Student: The target is an S4 domain protein from Moorella: MPHPAGKDQYRTGKQPARCLKGLIMPSKNVPITTPSIRLDQFLKWAGIAATGGQAKAMIAGGLVRVNGQTEKRRSHPIGPGDEVEVKGDSYKLTAAPVD

The starting antibody Fv, numbered sequentially along each chain, is: VH: QVQLVQSGAEVKKPGASVKVSCKASGYNFEKHFISWVRQAPGQGIEWMGWILPSIERANYAQKVQGRVTMTTDRSTSTAYMDLRSLRSDDTAVYYCARAIHYLLDDGGFSHTMDVWGQGTTVTVSS VL: DVVMTQSPLSLPVTLGQPASISCRSSQSLLSSDGYTYLNWFQQRPGQSPRRLIYKVSNRASGVPDRFSGSGSGTDFTLKISRVEAEDVGFYYCMQSLGSSVTFGGGTKVEIK

This is the structural model for those sequences.
């Protein structure tokens, strides 16, 4: 139930995943060069899943949140500005320069 | 002006390690991954791997898997390539390059290298 | 791995004349998105590589229009319409569509 100072993130305890929701975890920026990417493609691109099958299983299993909501559709589009939570980590999609 | 500046030449003995640095400037370091290649004397270009600085995700060529570690320091915009257990056939010029990646609609990706470092000569000899 | 084969290995040319370099891949480089991810690089003597062409036929910024790329599937060509003295060096094709990146063996362009 603890939390840290200078933010609202270090204030509570309880279940690890839900207690971690009481903490503001720094997002890891993941650059993409397209306006959108499928959620399963993102998990592979970021190295969170090694294969498309692993990405599918994680998403169908409810292990992945997009902008705070559990997402079970592997083809759900995400883009720059979206945030993905999985396995206690947070990832923010950013725009990367294109050719 | 986008620029990649690499560390100086190294002379090593077999069994040692070498760590080559690649300092980037003129662009947002986190928006591009860094690809590493090498070129043995009189030979073509061999890819070694790439690293995405923002999450330190790396992918290594099979030939060097297990002997190479690629890292970054985002505070200094510097990429590193550490090659261990050196052999005489690791003698080469090592290059870093800024990559532009293309996300493919089949779940894969491709990339190209638009800006290259000046190269770092590593000589491994008894 | 995808094998990239260049020909010729050595290409002596006369200044002001055209030059043509062939690159062949062991499998198609056409992606499901309809693009072909084939690159060409130039390496002048004593210098690092420089990107010339990406996606078969797109010239990189600052590359003179005497350089052009063409091809599809497994067969690709780099052409220099009028060779200049500064074009001496090695030329490499590259693919990165698979799980690894592979370069062609290189073509040495020299003035005869």
């Amino acid at each position: 139930m603890p939390h840290p100072a200078g933010k609202d993130q270090y204030r509570t305890g309880k279940q690890p995943a839900r207690c971690l929701k009481g903490l503001i975890m720094p997002s890891k920026n993941v650059p993409i060069t397209t306006p959108s990417i499928r959620l399963d493609q993102f998990l592979k691109w970021a190295g969170i899943a090694a294969t498309g099958g692993q990405a599918k299983a994680m998403i169908a299993g409810g292990l992945v949140r997009v902008n705070g909501q559990t997402e079970k559709r592997r083809s759900h589009p995400i883009g720059p500005g979206d945030e993905v939570e999985v396995k206690g980590d947070s990832y923010k999609l950013t725009a990367a320069p294109v050719d | 002006q986008v620029q990649l500046v690499q560390s100086g030449a190294e002379v090593k003995k077999p069994g040692a390690s070498v760590k080559v640095s690649c300092k980037a400037s003129g662009y947002n370091f986190e928006k591009h991954f860094i690809s590493w290649v090498r070129q043995a004397p009189g030979q073509g270009i061999e890819w070694m791997g790439w690293i995405l600085p923002s999450i330190e995700r790396a992918n290594y060529a099979q030939k060097v898997q297990g002997r190479v570690t690629m890292t970054t320091d985002r505070s200094t915009s510097t990429a590193y390539m550490d090659l261990r257990s050196l052999r005489s056939d690791d003698t080469a010029v090592y290059y870093c390059a800024r990559a532009i990646h293309y996300l493919l609609d089949d779940g894969g990706f491709s990339h190209t290298m638009d800006v290259w470092g000046q190269g770092t000569t590593v000589t491994v000899s008894s | 791995d995808v094998v990239m084969t260049q020909s010729p290995l050595s290409l002596p040319v006369t200044l002001g004349q055209p030059a043509s370099i062939s690159c062949r891949s062991s499998q198609s480089l056409l992606s499901s998105d309809g693009y072909t991810y084939l690159n060409w690089f130039q390496q002048r003597p004593g210098q690092s590589p420089r990107r010339l062409i990406y996606k078969v036929s797109n010239r990189a910024s600052g590359v003179p229009d005497r350089f052009s790329g063409s091809g599809s599937g497994t067969d690709f060509t780099l052409k220099i319409s009028r060779v200049e003295a500064e074009d001496v060096g090695f030329y490499y094709c590259m693919q990165s569509l698979g799980s690894s990146v592979t370069f062609g063996g290189g073509t040495k362009v020299e003035i005869k």

Tutor: All structures and binding changes here are computed predictions, not measurements.

Student: What happens with heavy K31→L, H101→F and Y102→L?

Tutor: This design outperforms the start in silico and becomes the template. Heavy 31 gives up a hydrogen bond to the target's A95 backbone but stays against P97. Heavy 101 loses its bonds to target P31 and T33, yet keeps touching both, along with W45, and now reaches I32 and A96. Heavy 102 trades a bond to target D99 for contact with V98. Nonpolar packing seems to repay the lost bonds, though no substitution can be credited alone.

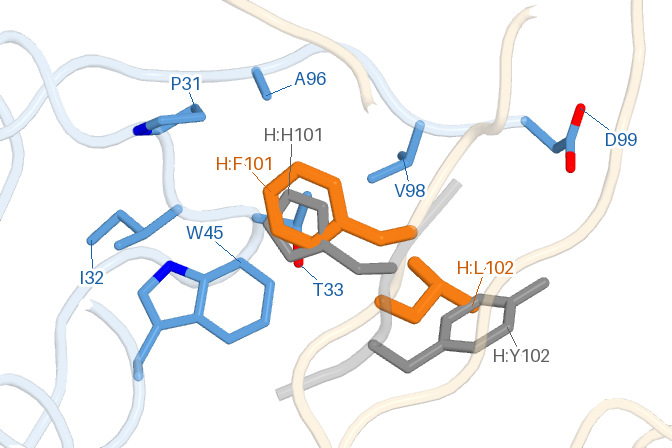
Heavy H101→F and Y102→L near target P31, W45 and V98, with old side chains gray, new ones orange and target residues blue. Throughout, dashed lines are the polar contacts of just the one model drawn; only those that persist from model to model count as bonds in the text.

Student: And heavy R57→N?

Tutor: Computed binding goes down sharply. In CDR-H2, arginine hydrogen-bonds to the target's W45 backbone and lies against G47. Asparagine only grazes that region, probably because it is too short.

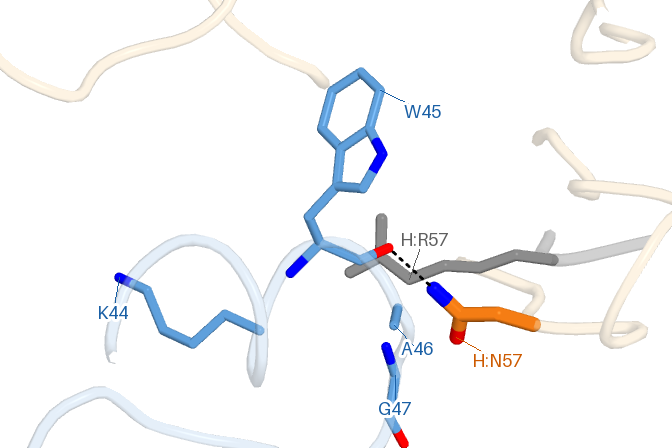
Heavy R57→N beside target K44 through G47.

Student: What about heavy I100→V?

Tutor: The prediction hardly moves, so isoleucine stays. It only skims the target's tail, P97 to D99, and valine skims D99, so the missing carbon probably had little to do.

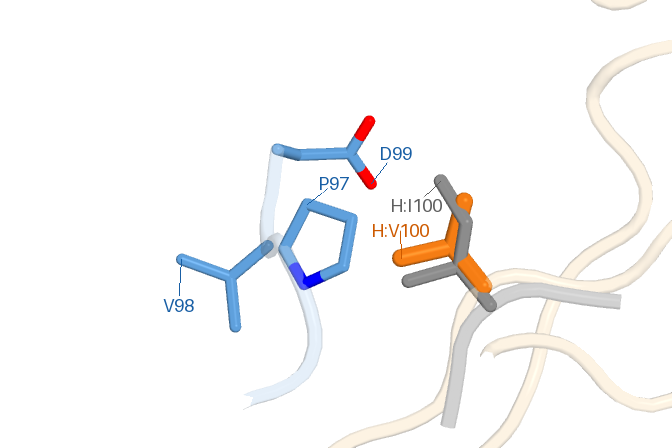
Heavy I100→V near target P97, V98 and D99.

Student: How do heavy H32→Y and A99→S fare?

Tutor: They are predicted to stabilize the complex, and both enter the template. Like histidine, tyrosine in CDR-H1 rests against target P97, and its larger ring may suit proline better. Heavy 99 has no lasting target contact either way, but an indirect contribution remains possible.

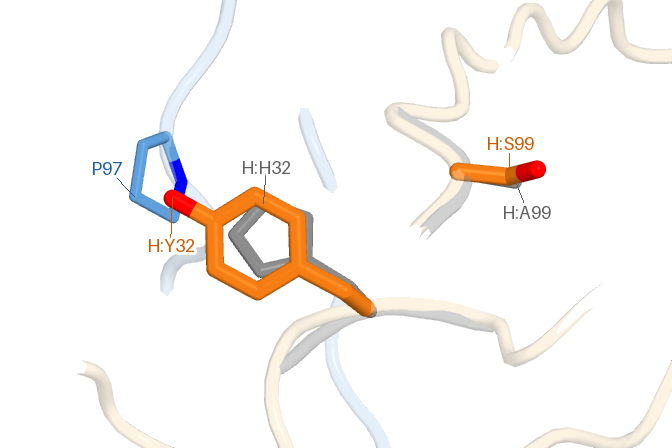
Heavy H32→Y and A99→S with target P97.

Student: Suppose heavy I100→V is paired with light S99→D?

Tutor: Computed binding is essentially unchanged, and neither is kept. Valine brushes the target's tail as isoleucine does, while light 99, in CDR-L3, makes no steady contact with or without the charge.

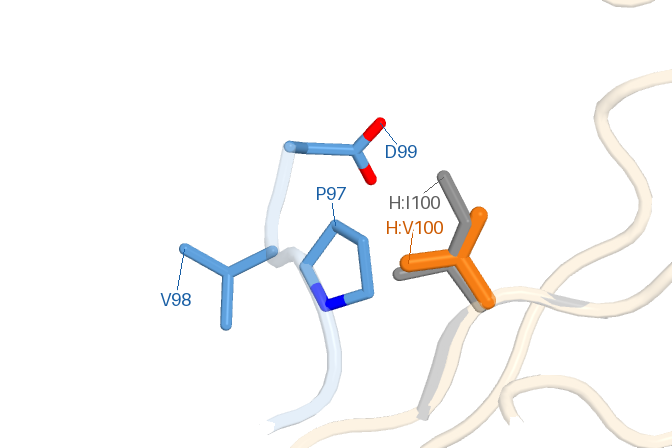
Heavy I100→V alongside target P97 to D99.

Student: What comes of heavy L31→K with F109→Y?

Tutor: The design underperforms the template in silico. Lysine regains the bond to the target's A95 backbone and keeps P97, but loses leucine's contact with A96. Heavy 109 meets target W45 with either ring. Both substitutions add polarity beside nonpolar surface, which may be the cost, but their effects can't be separated.

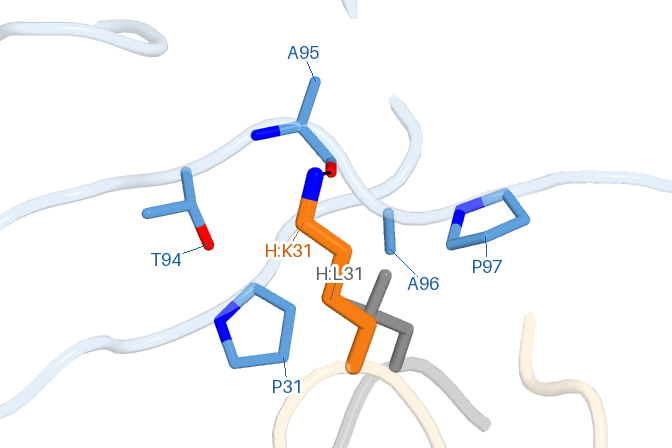
Heavy L31→K near target A95, A96 and P97.

Student: And heavy F101→H, L102→Y and T112→S?

Tutor: That combination is predicted to bind far more weakly. The original hydrogen bonds to target P31, T33 and D99 return, while these positions lose A96 and V98. Heavy 112 loses only a faint touch on target D99. This suggests the nonpolar CDR-H3 pair matters more than those bonds, although the serine could share the blame.

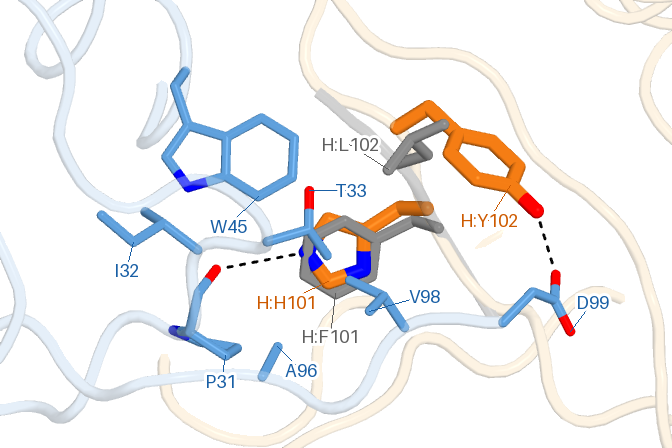
Heavy F101→H and L102→Y among target P31, T33, W45, A96, V98 and D99.

Student: What do heavy Y32→K and S54→A do?

Tutor: They are predicted to destabilize the complex severely. No reliable binding arrangement emerges, so the new contacts are unknown. The design removes both the ring against target P97 and the hydroxyl that bonds to the target's N29 backbone, and either loss could matter.

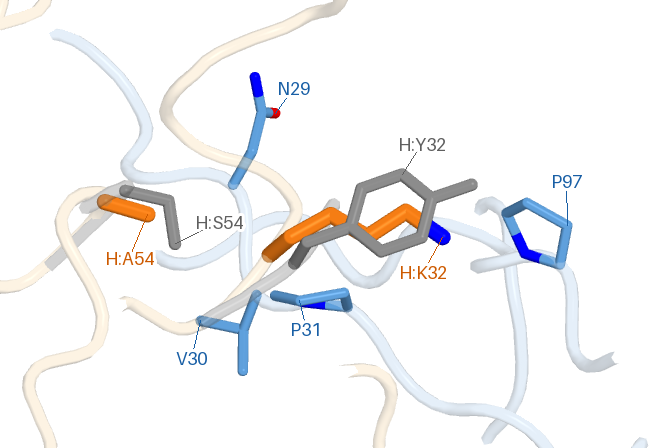
Heavy S54→A and Y32→K with target N29, P31 and P97.

Student: How about heavy F33→S, L102→Q and L103→S?

Tutor: Computed binding goes down. Heavy 33 no longer reaches target W45, heavy 102 leaves V98, and heavy 103 loses its packing against I32 and W45, keeping just its backbone bond to T33. Heavy W50 and L52 pick up contact with target W45, and heavy R57 bonds to the K44 backbone, but that apparently cannot offset making these side chains polar.

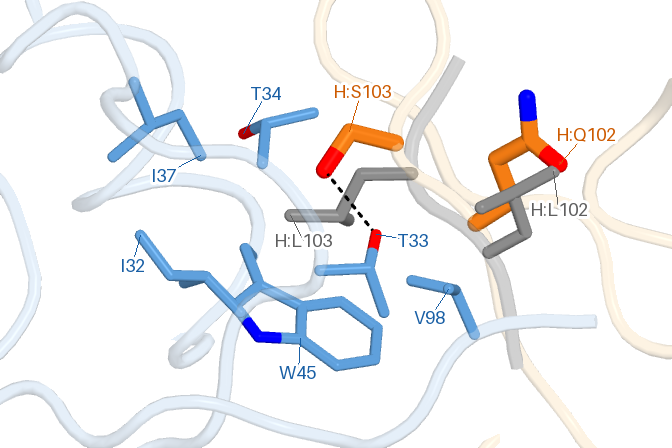
Heavy L103→S and L102→Q near target I32, T33, W45 and V98.

Student: What follows from heavy G107→A with light Y54→F?

Tutor: The design performs much like the template in silico, so the template stands. Alanine adds contact with target Q41, to no evident benefit. Light 54, a framework position, lies against target D99 with or without its hydroxyl.

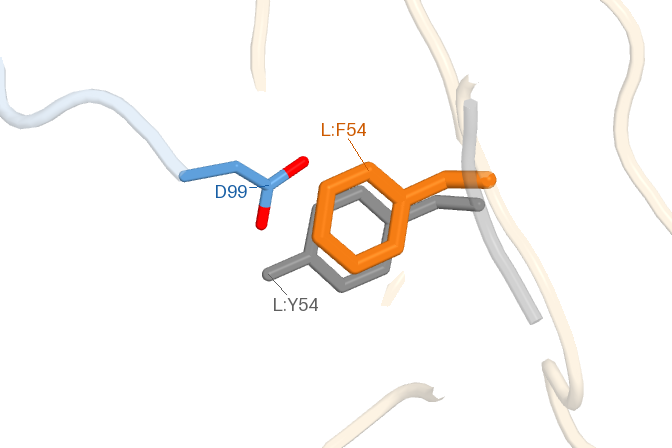
Light Y54→F next to target D99.

Student: And heavy I55→N, R57→K and G107→K?

Tutor: Computed binding falls steeply, and the model cannot place the antibody with confidence. In the template, heavy I55 touches target K28 and A46, heavy R57 bonds to the W45 backbone, and heavy G107 is close to Q41. Lysine preserves arginine's charge but not its forked hydrogen-bonding group. That might matter, as might a polar residue at heavy 55 or bulk at heavy 107.

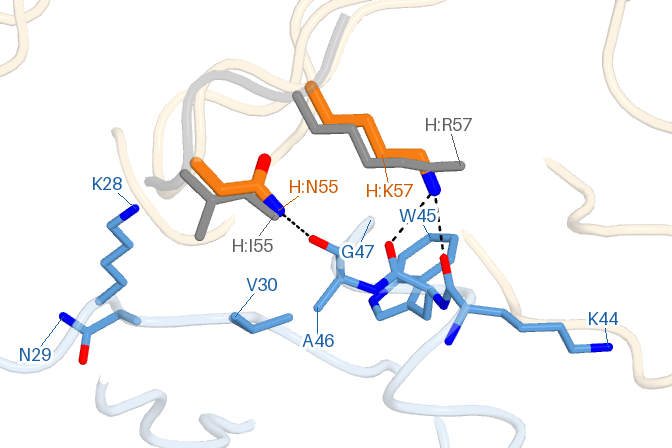
Heavy R57→K and I55→N near target K28, W45 and A46.

Student: What about heavy Y32→Q and L102→F?

Tutor: The pair is predicted to bind more weakly. Glutamine bonds to the target's P97 backbone instead of lying against the proline, and phenylalanine meets target D99 instead of V98. Heavy L31 also shifts from target P97 toward P31 and T94. A looser nonpolar fit around the tail is a plausible cause.

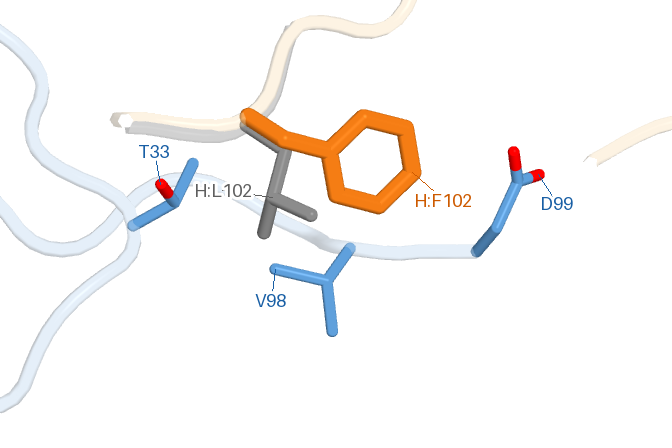
Heavy L102→F with target T33, V98 and D99.

Student: Does heavy G108→L change anything?

Tutor: Computed binding stays about level, and glycine remains. Neither residue at this CDR-H3 position holds a target contact, so the added nonpolar bulk seems to have no partner.

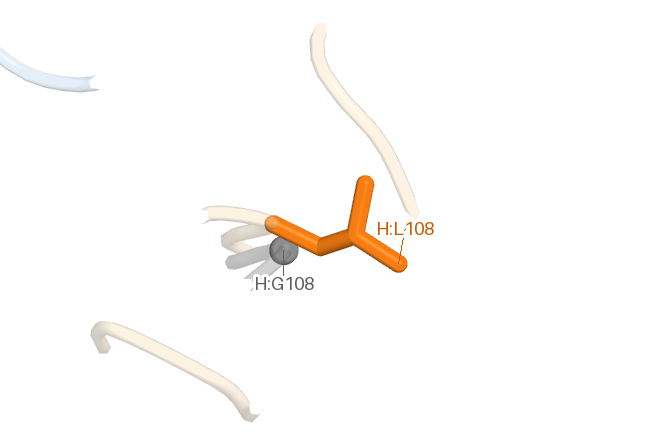
Heavy G108→L, with no target residue near enough to draw.

Student: And heavy F33→L?

Tutor: It is predicted to bind more tightly, and leucine joins the template. Phenylalanine sits against target W45, whereas leucine scarcely reaches it. Meanwhile heavy L52 gains contact with target W45, heavy I55 with V30, and heavy R57 bonds to the K44 backbone. The smaller residue may let CDR-H2 settle closer. Some of those gains also appear in the design with serine here, where the accompanying CDR-H3 substitutions may mask a benefit.

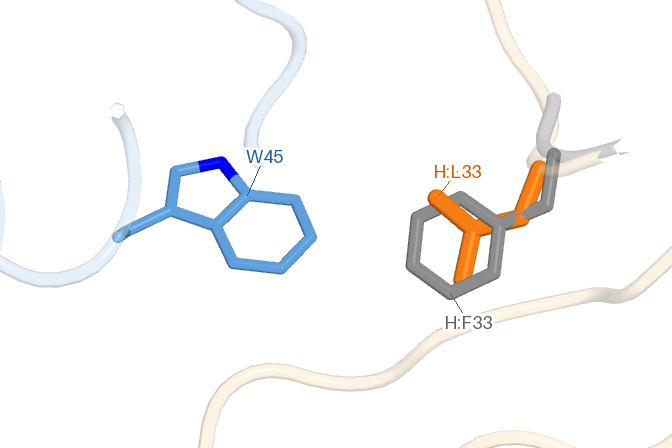
Heavy F33→L beside target W45.

Student: What does light Y54→S do?

Tutor: It has no clear predicted effect and is not kept. Serine largely gives up the ring's contact with target D99, while heavy I100 gains contact there. The ring seems dispensable.

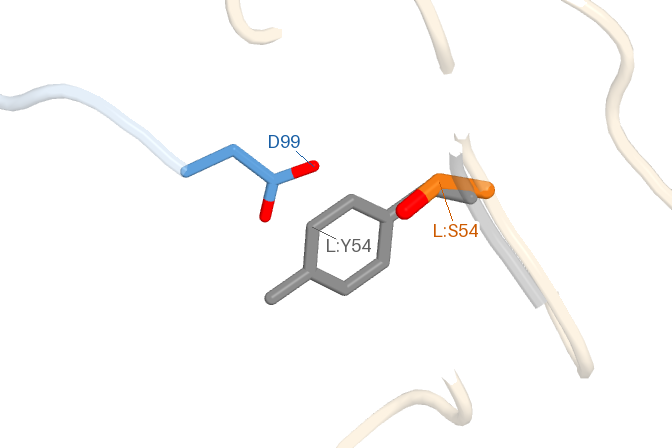
Light Y54→S near target D99.

Student: How about heavy Y32→E with F109→Y?

Tutor: That design underperforms badly in silico. Glutamate loses target P97, and tyrosine loses W45. Heavy L52 also parts from target W45, and heavy I100 from V98. Since tyrosine at heavy 109 keeps its contact in the earlier pairing, I suspect the glutamate, a negative charge near the target's acidic end. Still, both designs with that tyrosine underperform.

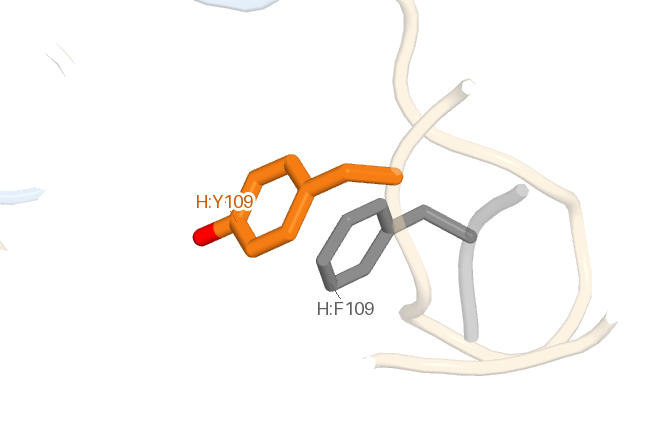
Heavy F109→Y, with the old binder laid onto the new pose and no target residue near enough to draw.

Student: Which design comes out best overall?

Tutor: The template carrying heavy K31→L, H32→Y, F33→L, A99→S, H101→F and Y102→L. It is predicted to bind far more tightly than the start, with a confidently modelled interface: VH: QVQLVQSGAEVKKPGASVKVSCKASGYNFELYLISWVRQAPGQGIEWMGWILPSIERANYAQKVQGRVTMTTDRSTSTAYMDLRSLRSDDTAVYYCARSIFLLLDDGGFSHTMDVWGQGTTVTVSS VL: DVVMTQSPLSLPVTLGQPASISCRSSQSLLSSDGYTYLNWFQQRPGQSPRRLIYKVSNRASGVPDRFSGSGSGTDFTLKISRVEAEDVGFYYCMQSLGSSVTFGGGTKVEIK

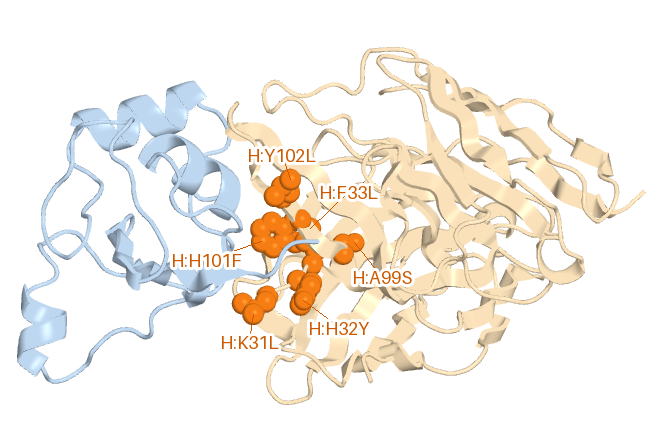
The whole final complex, with the target pale blue, the binder pale orange and side chains that differ from the start as orange spheres.

Student: So what does this target want from a binder?

Tutor: The predictions favor nonpolar cover for the target's helical W45 and the neighboring strand at P31 and I32, supplied by heavy F101, L103, F109 and L52. They favor leucine over phenylalanine at heavy 33, apparently leaving neighbors room. Near the target's tail, they favor leucine at heavy 31 and tyrosine at heavy 32 against P97, and leucine at heavy 102, though these preferences come from combined substitutions.

Among polar contacts, the best supported is heavy R57, whose long side chain reaches the target's K44 and W45 backbone. Heavy S54, bonding to target N29, and the nonpolar heavy I55 look worth keeping on less direct evidence. Heavy E30 bonds to target N29, heavy D105 to Q41, and light R51 forms a salt bridge with D99, but none is varied. Heavy 100 and 108 and light 54 and 99 tolerate the substitutions tried.

The predictions argue against shortening heavy R57, putting charge at heavy 32, or trading the central nonpolar contacts for polar side chains, even ones that add hydrogen bonds.